Biochemist: A tyrosine sits among the helices of the site we're looking at, on a bacterial YkgJ family cysteine cluster protein.

The target sequence is: MTTPKTNTPKRLQFPGDERRNPWLPLLLEAYYWGDKGVYEGIKRRLKRGEKLACKKGCSSCCHTHSTIPVYPLEVVGIYWFADQKIHGEIRKKLSAKLLSHTSKGPCPFLIDGACSIHPMRPLACRHFNVFNKPCAEGEDPFFTRRRDVLTPIESYKEKALMKMLPFHGIKDKKIAKDTVRSGIINQQVKNLLEIDWKNLGIRLSLSVKLK

The starting minibinder is: GDKEIEKIFEGFDEENLKWVASAVRPIFGYYVEYAKKKNLPVPKQSEKEARDLLELLQKVLDEKKRRR

Predicted starting complex, target first:
């Protein structure tokens, strides 16, 4: 289910999976806080008279961005979602694309003009929103017109990052906040496009006979 | 449980497994130094969880090296 960016975001639910995978609620909470920050940021820009240029179905950034920062827990979520929730023809296409992916765009998760992992897309992809003018072909507005790109609201970004820290053994809220503010977690990102997705591609190619 | 995330890690290559481990150590190390500076204990459960994750990552790494 896709929630329009101007609607109040909802926290995604995978009840059985969350019980089996204690890391999953952490990531879903992080995404919920990230989405709330995006919603609030968009609302503030609209109140100032700006227009949201990003529309449902737009894939411009999936074609143009050379860097998509991801945290370790986010990669765990991508592997899980692709393997457990993507089926049929999309799974076949994604498998082939992951097996052939190089370190350059377009994003290997872009299938048939849409993000195949949209419910579990990284915080970076959630935060990237453009105002006023649609992206021109080949344009990355972060570099050409940064004032039109949504600036993260720090308190929401901080909360989102804090929600992932129990994966790293940090459960105390005050310590989690100080850890995020130290910047050390930002040193732990990789570029999604530079990750070797071959093993995931192989896993997706395997036929699983179930029920 | 540990079995479910182990299956995910089996899908990571060695570089990604090392990356996850290298993220756990420095971040948990910051916590330990913070607690020491504030004269606070590090909860045994937090320490156990970080250690268990690192041991699981090492187990998967060792298995991949053995299969090569």

Structural biologist: Every structure and binding effect here is computed, not measured. The mutated residues are always the binder's, and the partners they touch are the target's.

Biochemist: Take leucine in place of Gly1 and tryptophan in place of Glu4. Gly1 makes a backbone hydrogen bond with target Arg20, and Glu4 grazes Arg20 and Asn21. Does this leave affinity intact?

Structural biologist: No, predicted affinity drops sharply, so the start remains the current lead. Trp4 rests against Arg20 and Asn21, while Leu1 finds no lasting partner. These contacts don't explain so large a loss.

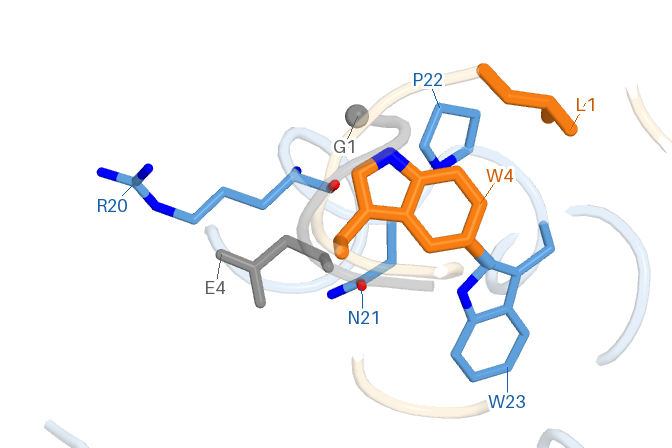
Leucine in place of Gly1 and tryptophan in place of Glu4 near target Arg20 and Asn21, with old side chains gray, new ones orange and target residues blue. These views use one predicted model apiece and draw its polar contacts as dashes; the text goes by what most predictions agree on, which may be fewer bonds.

Biochemist: Binder Phe12 lies against Val75, Val76 and Tyr79, Glu15 pairs with Lys190, and Tyr31 touches Ile170 and Ile175. Would you expect aspartate in place of Phe12, phenylalanine in place of Glu15 and glutamine in place of Tyr31 to help engagement?

Structural biologist: No, they are predicted to hinder it badly, and the mutant is dropped. It can't be placed reliably on the target. A charge facing that hydrophobic patch is plausibly costly, but no mutation is isolated.

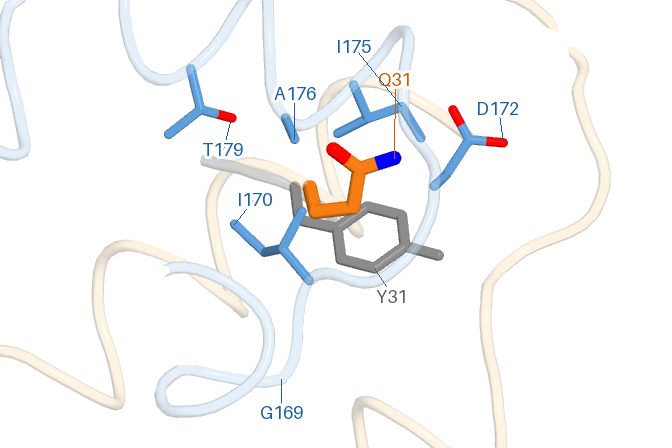
Glutamine in place of Tyr31, laid onto the earlier design's pose near target Ile170 and Ile175.

Biochemist: Glu49, in the binder's third helix, forms a salt bridge with Lys171. Which direction does affinity move with aspartate in its place?

Structural biologist: Upward, in the prediction, making this the current lead. Asp49 keeps the bridge. A shorter side chain may lose less freedom on pairing, though the contacts alone don't explain the gain.

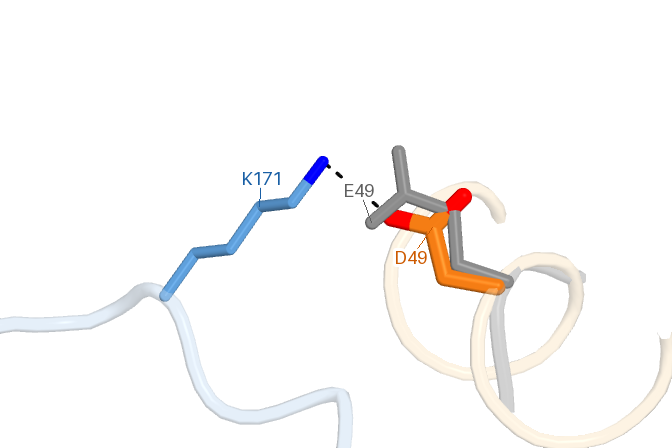
Aspartate in place of Glu49 beside target Lys171.

Biochemist: Gly11 ends the first helix, its backbone hydrogen-bonded to target Tyr79, and the loop's Asp13 sits near target Asp196. How's binding affected by isoleucine in place of Gly11 and serine in place of Asp13?

Structural biologist: Positively, as modelled, and both carry forward. Ile11 nestles against Tyr79, Asn199, Leu200 and Arg203, with a backbone hydrogen bond to Asn199. Ser13 touches Asp196, and binder Asn16 gains hydrogen bonds to Tyr79 and the Asp196 backbone. Added burial and relief of charge repulsion could both contribute.

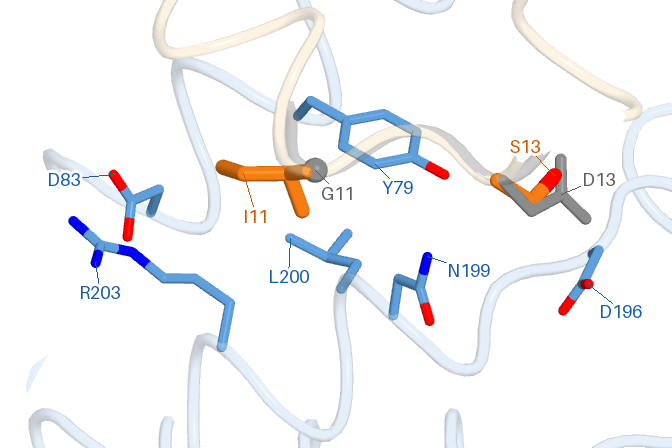
Isoleucine in place of Gly11 and serine in place of Asp13, with target Tyr79, Asp196, Asn199 and Arg203.

Biochemist: In the second helix, Ala23 touches target Gln188, and Pro26 skims Ile184 and Gln188. Do histidine in place of Ala23 and lysine in place of Pro26 leave affinity intact?

Structural biologist: Predicted affinity actually increases, so both join the current lead. His23 contacts Pro72, Ile185 and Gln188, hydrogen-bonding to His168 and the Ile185 backbone, while Lys26 leans on Gln188. The new contacts may help, or removing proline may steady the helix.

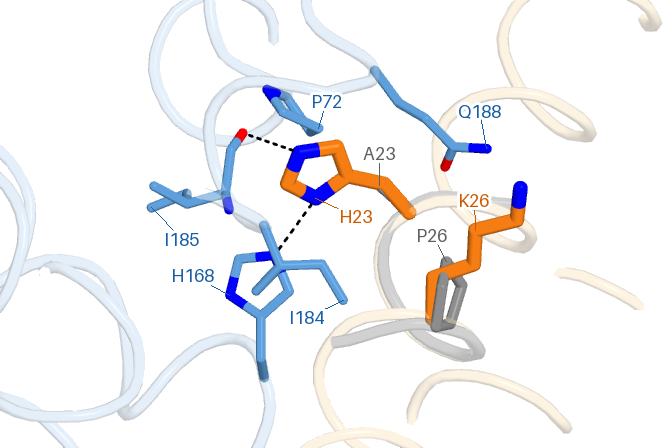
Histidine in place of Ala23 and lysine in place of Pro26, with target His168, Ile185 and Gln188.

Biochemist: Binder Trp19 lies against Tyr71, Pro72, Val75 and Lys190 and hydrogen-bonds to the Gln188 backbone. Would you expect histidine in its place to help?

Structural biologist: No, it is expected to hinder engagement, so tryptophan stays. His19 keeps the hydrogen bond and touches Gln188 and Lys190, but loses Tyr71, Pro72 and Val75. The smaller ring probably can't cover that hydrophobic surface.

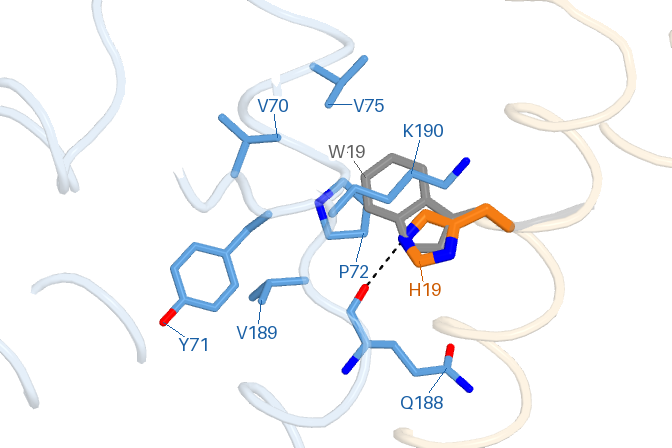
Histidine in place of Trp19, with target Tyr71, Pro72, Val75 and Gln188.

Biochemist: Ile5 touches target Trp23 and Phe167, while Tyr34 touches Ile175 and hydrogen-bonds to Asp178. Which way does affinity move with leucine in place of Ile5 and isoleucine in place of Tyr34?

Structural biologist: Computed affinity stays about put, and neither is kept. Leu5 retains Trp23, Ile34 only brushes Ile175, and binder Lys26 picks up Ile184 and Gln187. The lost contacts may be minor, or offset by the gains.

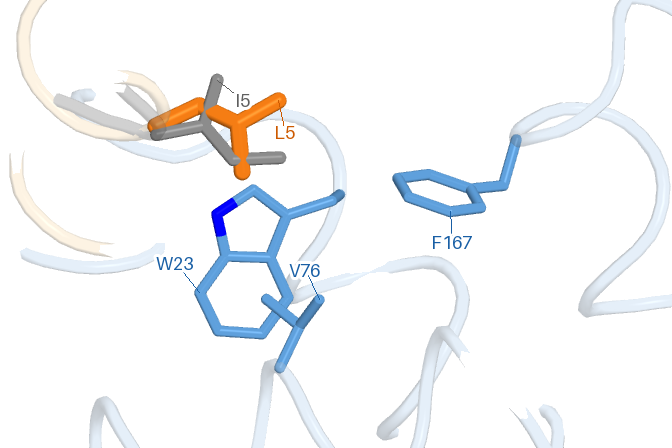
Leucine in place of Ile5, with target Trp23, Val76 and Phe167.

Biochemist: Glu4 now rests on target Arg20, and Tyr31 on Ile170 and Ile175. How's binding affected by arginine in place of Glu4 and serine in place of Tyr31?

Structural biologist: It isn't, really, in the prediction, and the current lead stands. Arg4 contacts Arg20 and Asn21 despite the like charge, and Ser31 keeps Ile170. Neither original side chain seems essential.

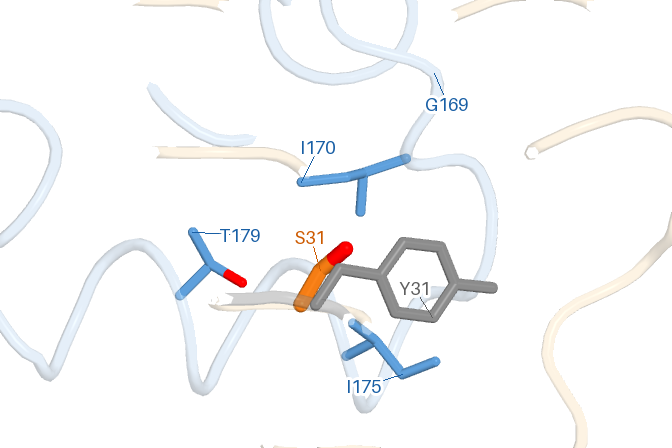
Serine in place of Tyr31, with target Ile170 and Ile175.

Biochemist: Trp19 covers the patch around target Pro72, and Tyr30 touches Thr179, Ser182 and Ile184. Is affinity intact with glutamate in place of Trp19 and threonine in place of Tyr30?

Structural biologist: No, modelled affinity falls steeply, and both are discarded. Glu19 takes over the Lys190 salt bridge from binder Glu15 but leaves the hydrophobic patch, and Thr30 keeps only Ile184. Losing tryptophan probably matters, given the His19 mutant, though threonine may contribute.

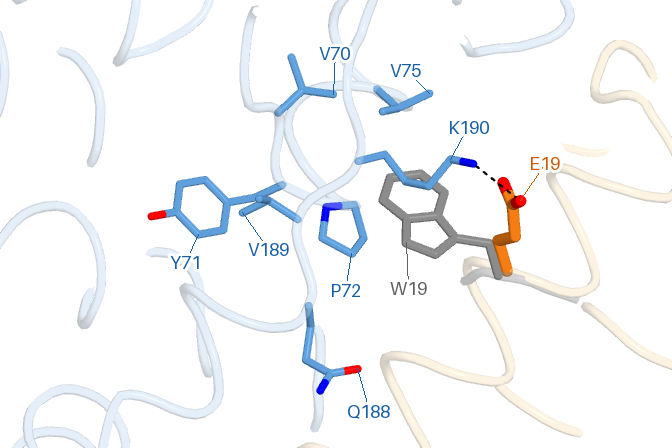
Glutamate in place of Trp19, with target Tyr71, Pro72, Val75 and Lys190.

Biochemist: Ile11 contacts Tyr79, Asn199, Leu200 and Arg203, and Phe12 contacts Val75, Val76 and Tyr79. Would you expect methionine in place of Ile11 and valine in place of Phe12 to help?

Structural biologist: No, predicted engagement weakens, so neither stays. Met11 reaches Asp83 but loses Asn199 and Leu200, and Val12 touches only Tyr79. Both are still hydrophobic, which suggests that shape and reach matter here.

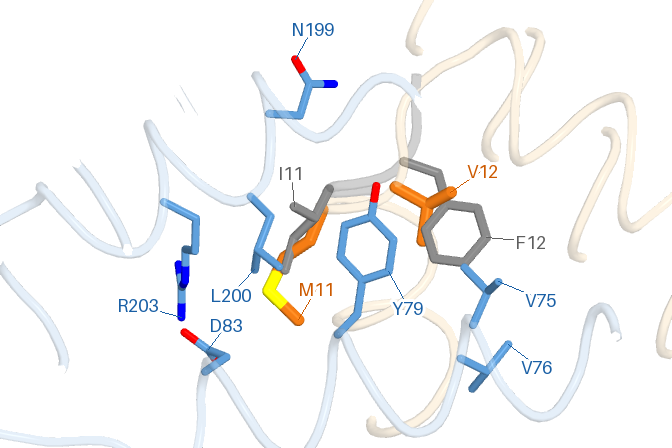
Methionine in place of Ile11 and valine in place of Phe12, with target Val75, Val76, Tyr79 and Asn199.

Biochemist: Phe9 just grazes target Val76 and Phe167, near Phe12 on its valine and tyrosine patch. Which direction does affinity take with serine in place of both Phe9 and Phe12?

Structural biologist: Far downward, as computed, leaving the current lead unchanged. Ser9 has no stable contact. Ser12 keeps Tyr79 and makes a backbone hydrogen bond to Asn199, but loses both valines, while binder Ile11 lets go of Asn199. Lost aromatic burial is the likely cost.

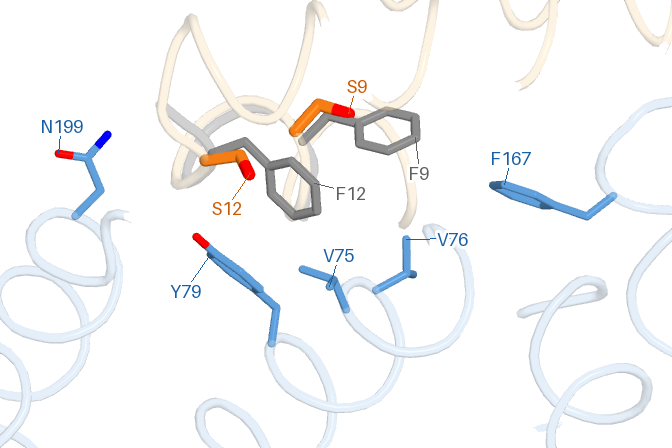
Serine in place of Phe9 and Phe12, with target Val75, Val76, Tyr79 and Phe167.

Biochemist: His23 hydrogen-bonds to His168 and Ile185, Tyr30 touches Thr179, Ser182 and Ile184, and Tyr34 meets Ile175 and Asp178. How's binding affected by alanine in place of His23, valine in place of Tyr30 and isoleucine in place of Tyr34?

Structural biologist: Positively, by prediction, and this becomes the current lead. Ala23 touches just Gln188 and Val30 just Ile184, while Ile34 fits against Ile175, Asp178 and Thr179. Binder Ile27 gains Ile184 and Gln188, and binder Val20 regains Phe167. Smaller side chains may seat the helix better together, and the histidine's hydrogen bonds appear dispensable.

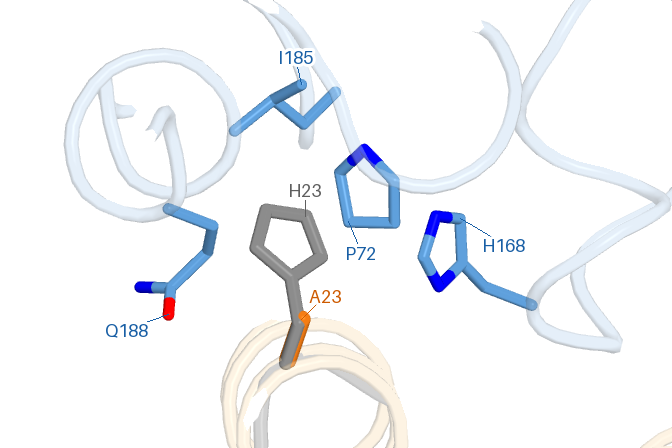
Alanine in place of His23, with target Pro72, His168, Ile185 and Gln188.

Biochemist: Gly1 hydrogen-bonds to target Arg20, Ile5 touches target Trp23, and Asn16 hydrogen-bonds to Tyr79 and Asp196. Do methionine in place of Gly1, leucine in place of Ile5 and glutamate in place of Asn16 leave affinity intact?

Structural biologist: Yes, predicted affinity is about the same, and none is adopted. Met1 and Leu5 make only glancing contacts. Glu16 trades its predecessor's hydrogen bonds for a Lys190 salt bridge and contact with Ile195, perhaps an even exchange.

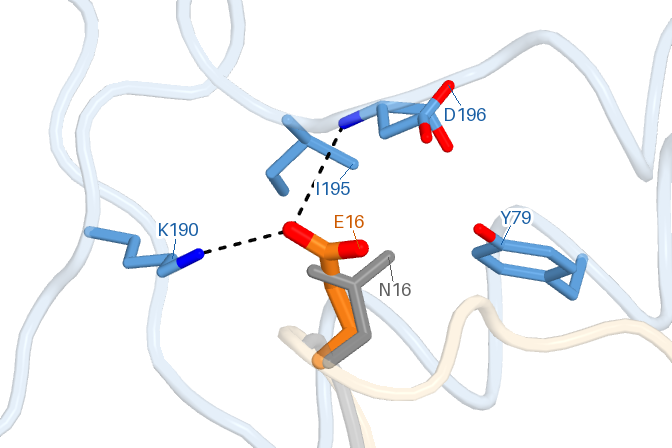
Glutamate in place of Asn16, with target Tyr79, Lys190, Ile195 and Asp196.

Biochemist: Lys38, in the second helix, forms a salt bridge with target Asp178. Would you expect arginine in its place to help?

Structural biologist: No, modelled engagement seems unaffected, so lysine stays. Arg38 makes the same bridge, suggesting that either positive side chain serves.

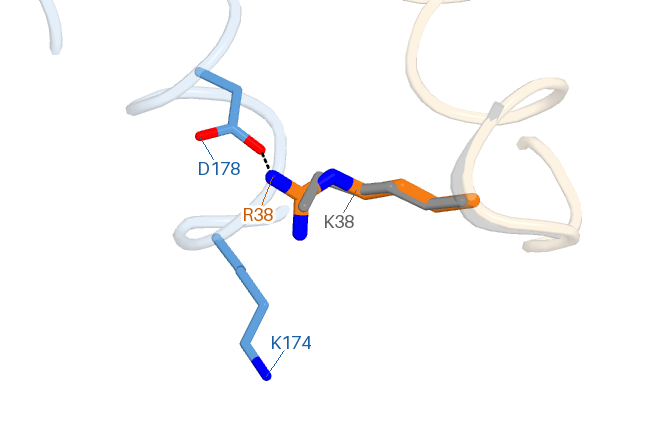
Arginine in place of Lys38, with target Lys174 and Asp178.

Biochemist: With Ile5 on target Trp23 and Asn16 bonded to Tyr79 and Asp196, where does affinity move with just leucine in place of Ile5 and glutamate in place of Asn16?

Structural biologist: Essentially nowhere, in the prediction, and the current lead holds. Leu5 skims Trp23 and Val76, and Glu16 again meets Lys190 and Ile195. The similar outcome with Met1 suggests that glycine isn't required there.

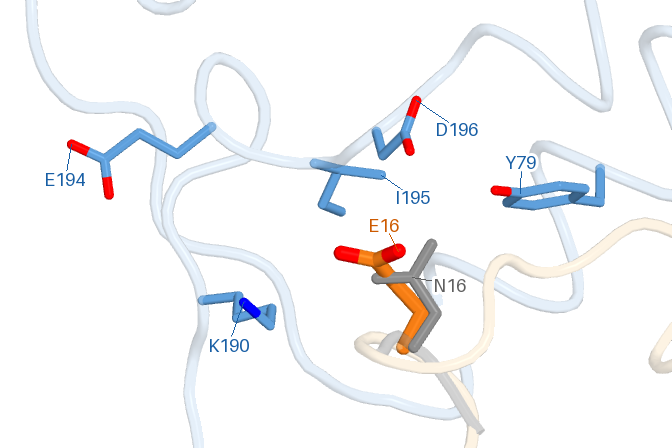
Glutamate in place of Asn16, with target Tyr79, Lys190, Glu194 and Ile195.

Biochemist: Which design comes out best overall?

Structural biologist: The one carrying Ile11, Ser13, Lys26, Val30, Ile34 and Asp49, with Ala23 restored. It is predicted to bind far better than the start.

Its sequence is: GDKEIEKIFEIFSEENLKWVASAVRKIFGVYVEIAKKKNLPVPKQSEKDARDLLELLQKVLDEKKRRR

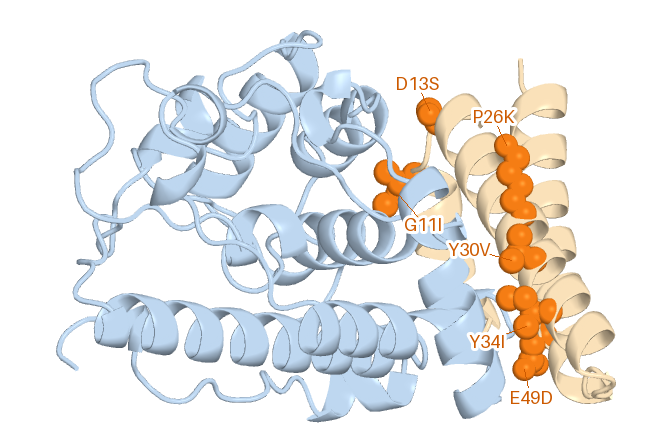
The final complex, with the target pale blue, the binder pale orange and side chains that differ from the start as orange spheres.

Biochemist: So what does this target want from a binder?

Structural biologist: The predictions favor large aromatics at two binder positions: Phe12 against Val75, Val76 and Tyr79, and Trp19 against Tyr71, Pro72 and Val75. Only Trp19 is changed on its own, but every mutant that shrinks or charges either one fares worse.

Beside them, the predictions favor branched, hydrophobic Ile11 together with neutral Ser13 near target Asp196. Along the second helix they favor compact Ala23, Val30 and Ile34, with lysine rather than proline at 26, though that evidence comes from grouped mutations. At the edges, aspartate at 49 suits target Lys171, and either lysine or arginine at 38 suits target Asp178.

They argue against an acid facing Asp196, and most strongly against giving up the aromatic contacts for an extra hydrogen bond or salt bridge.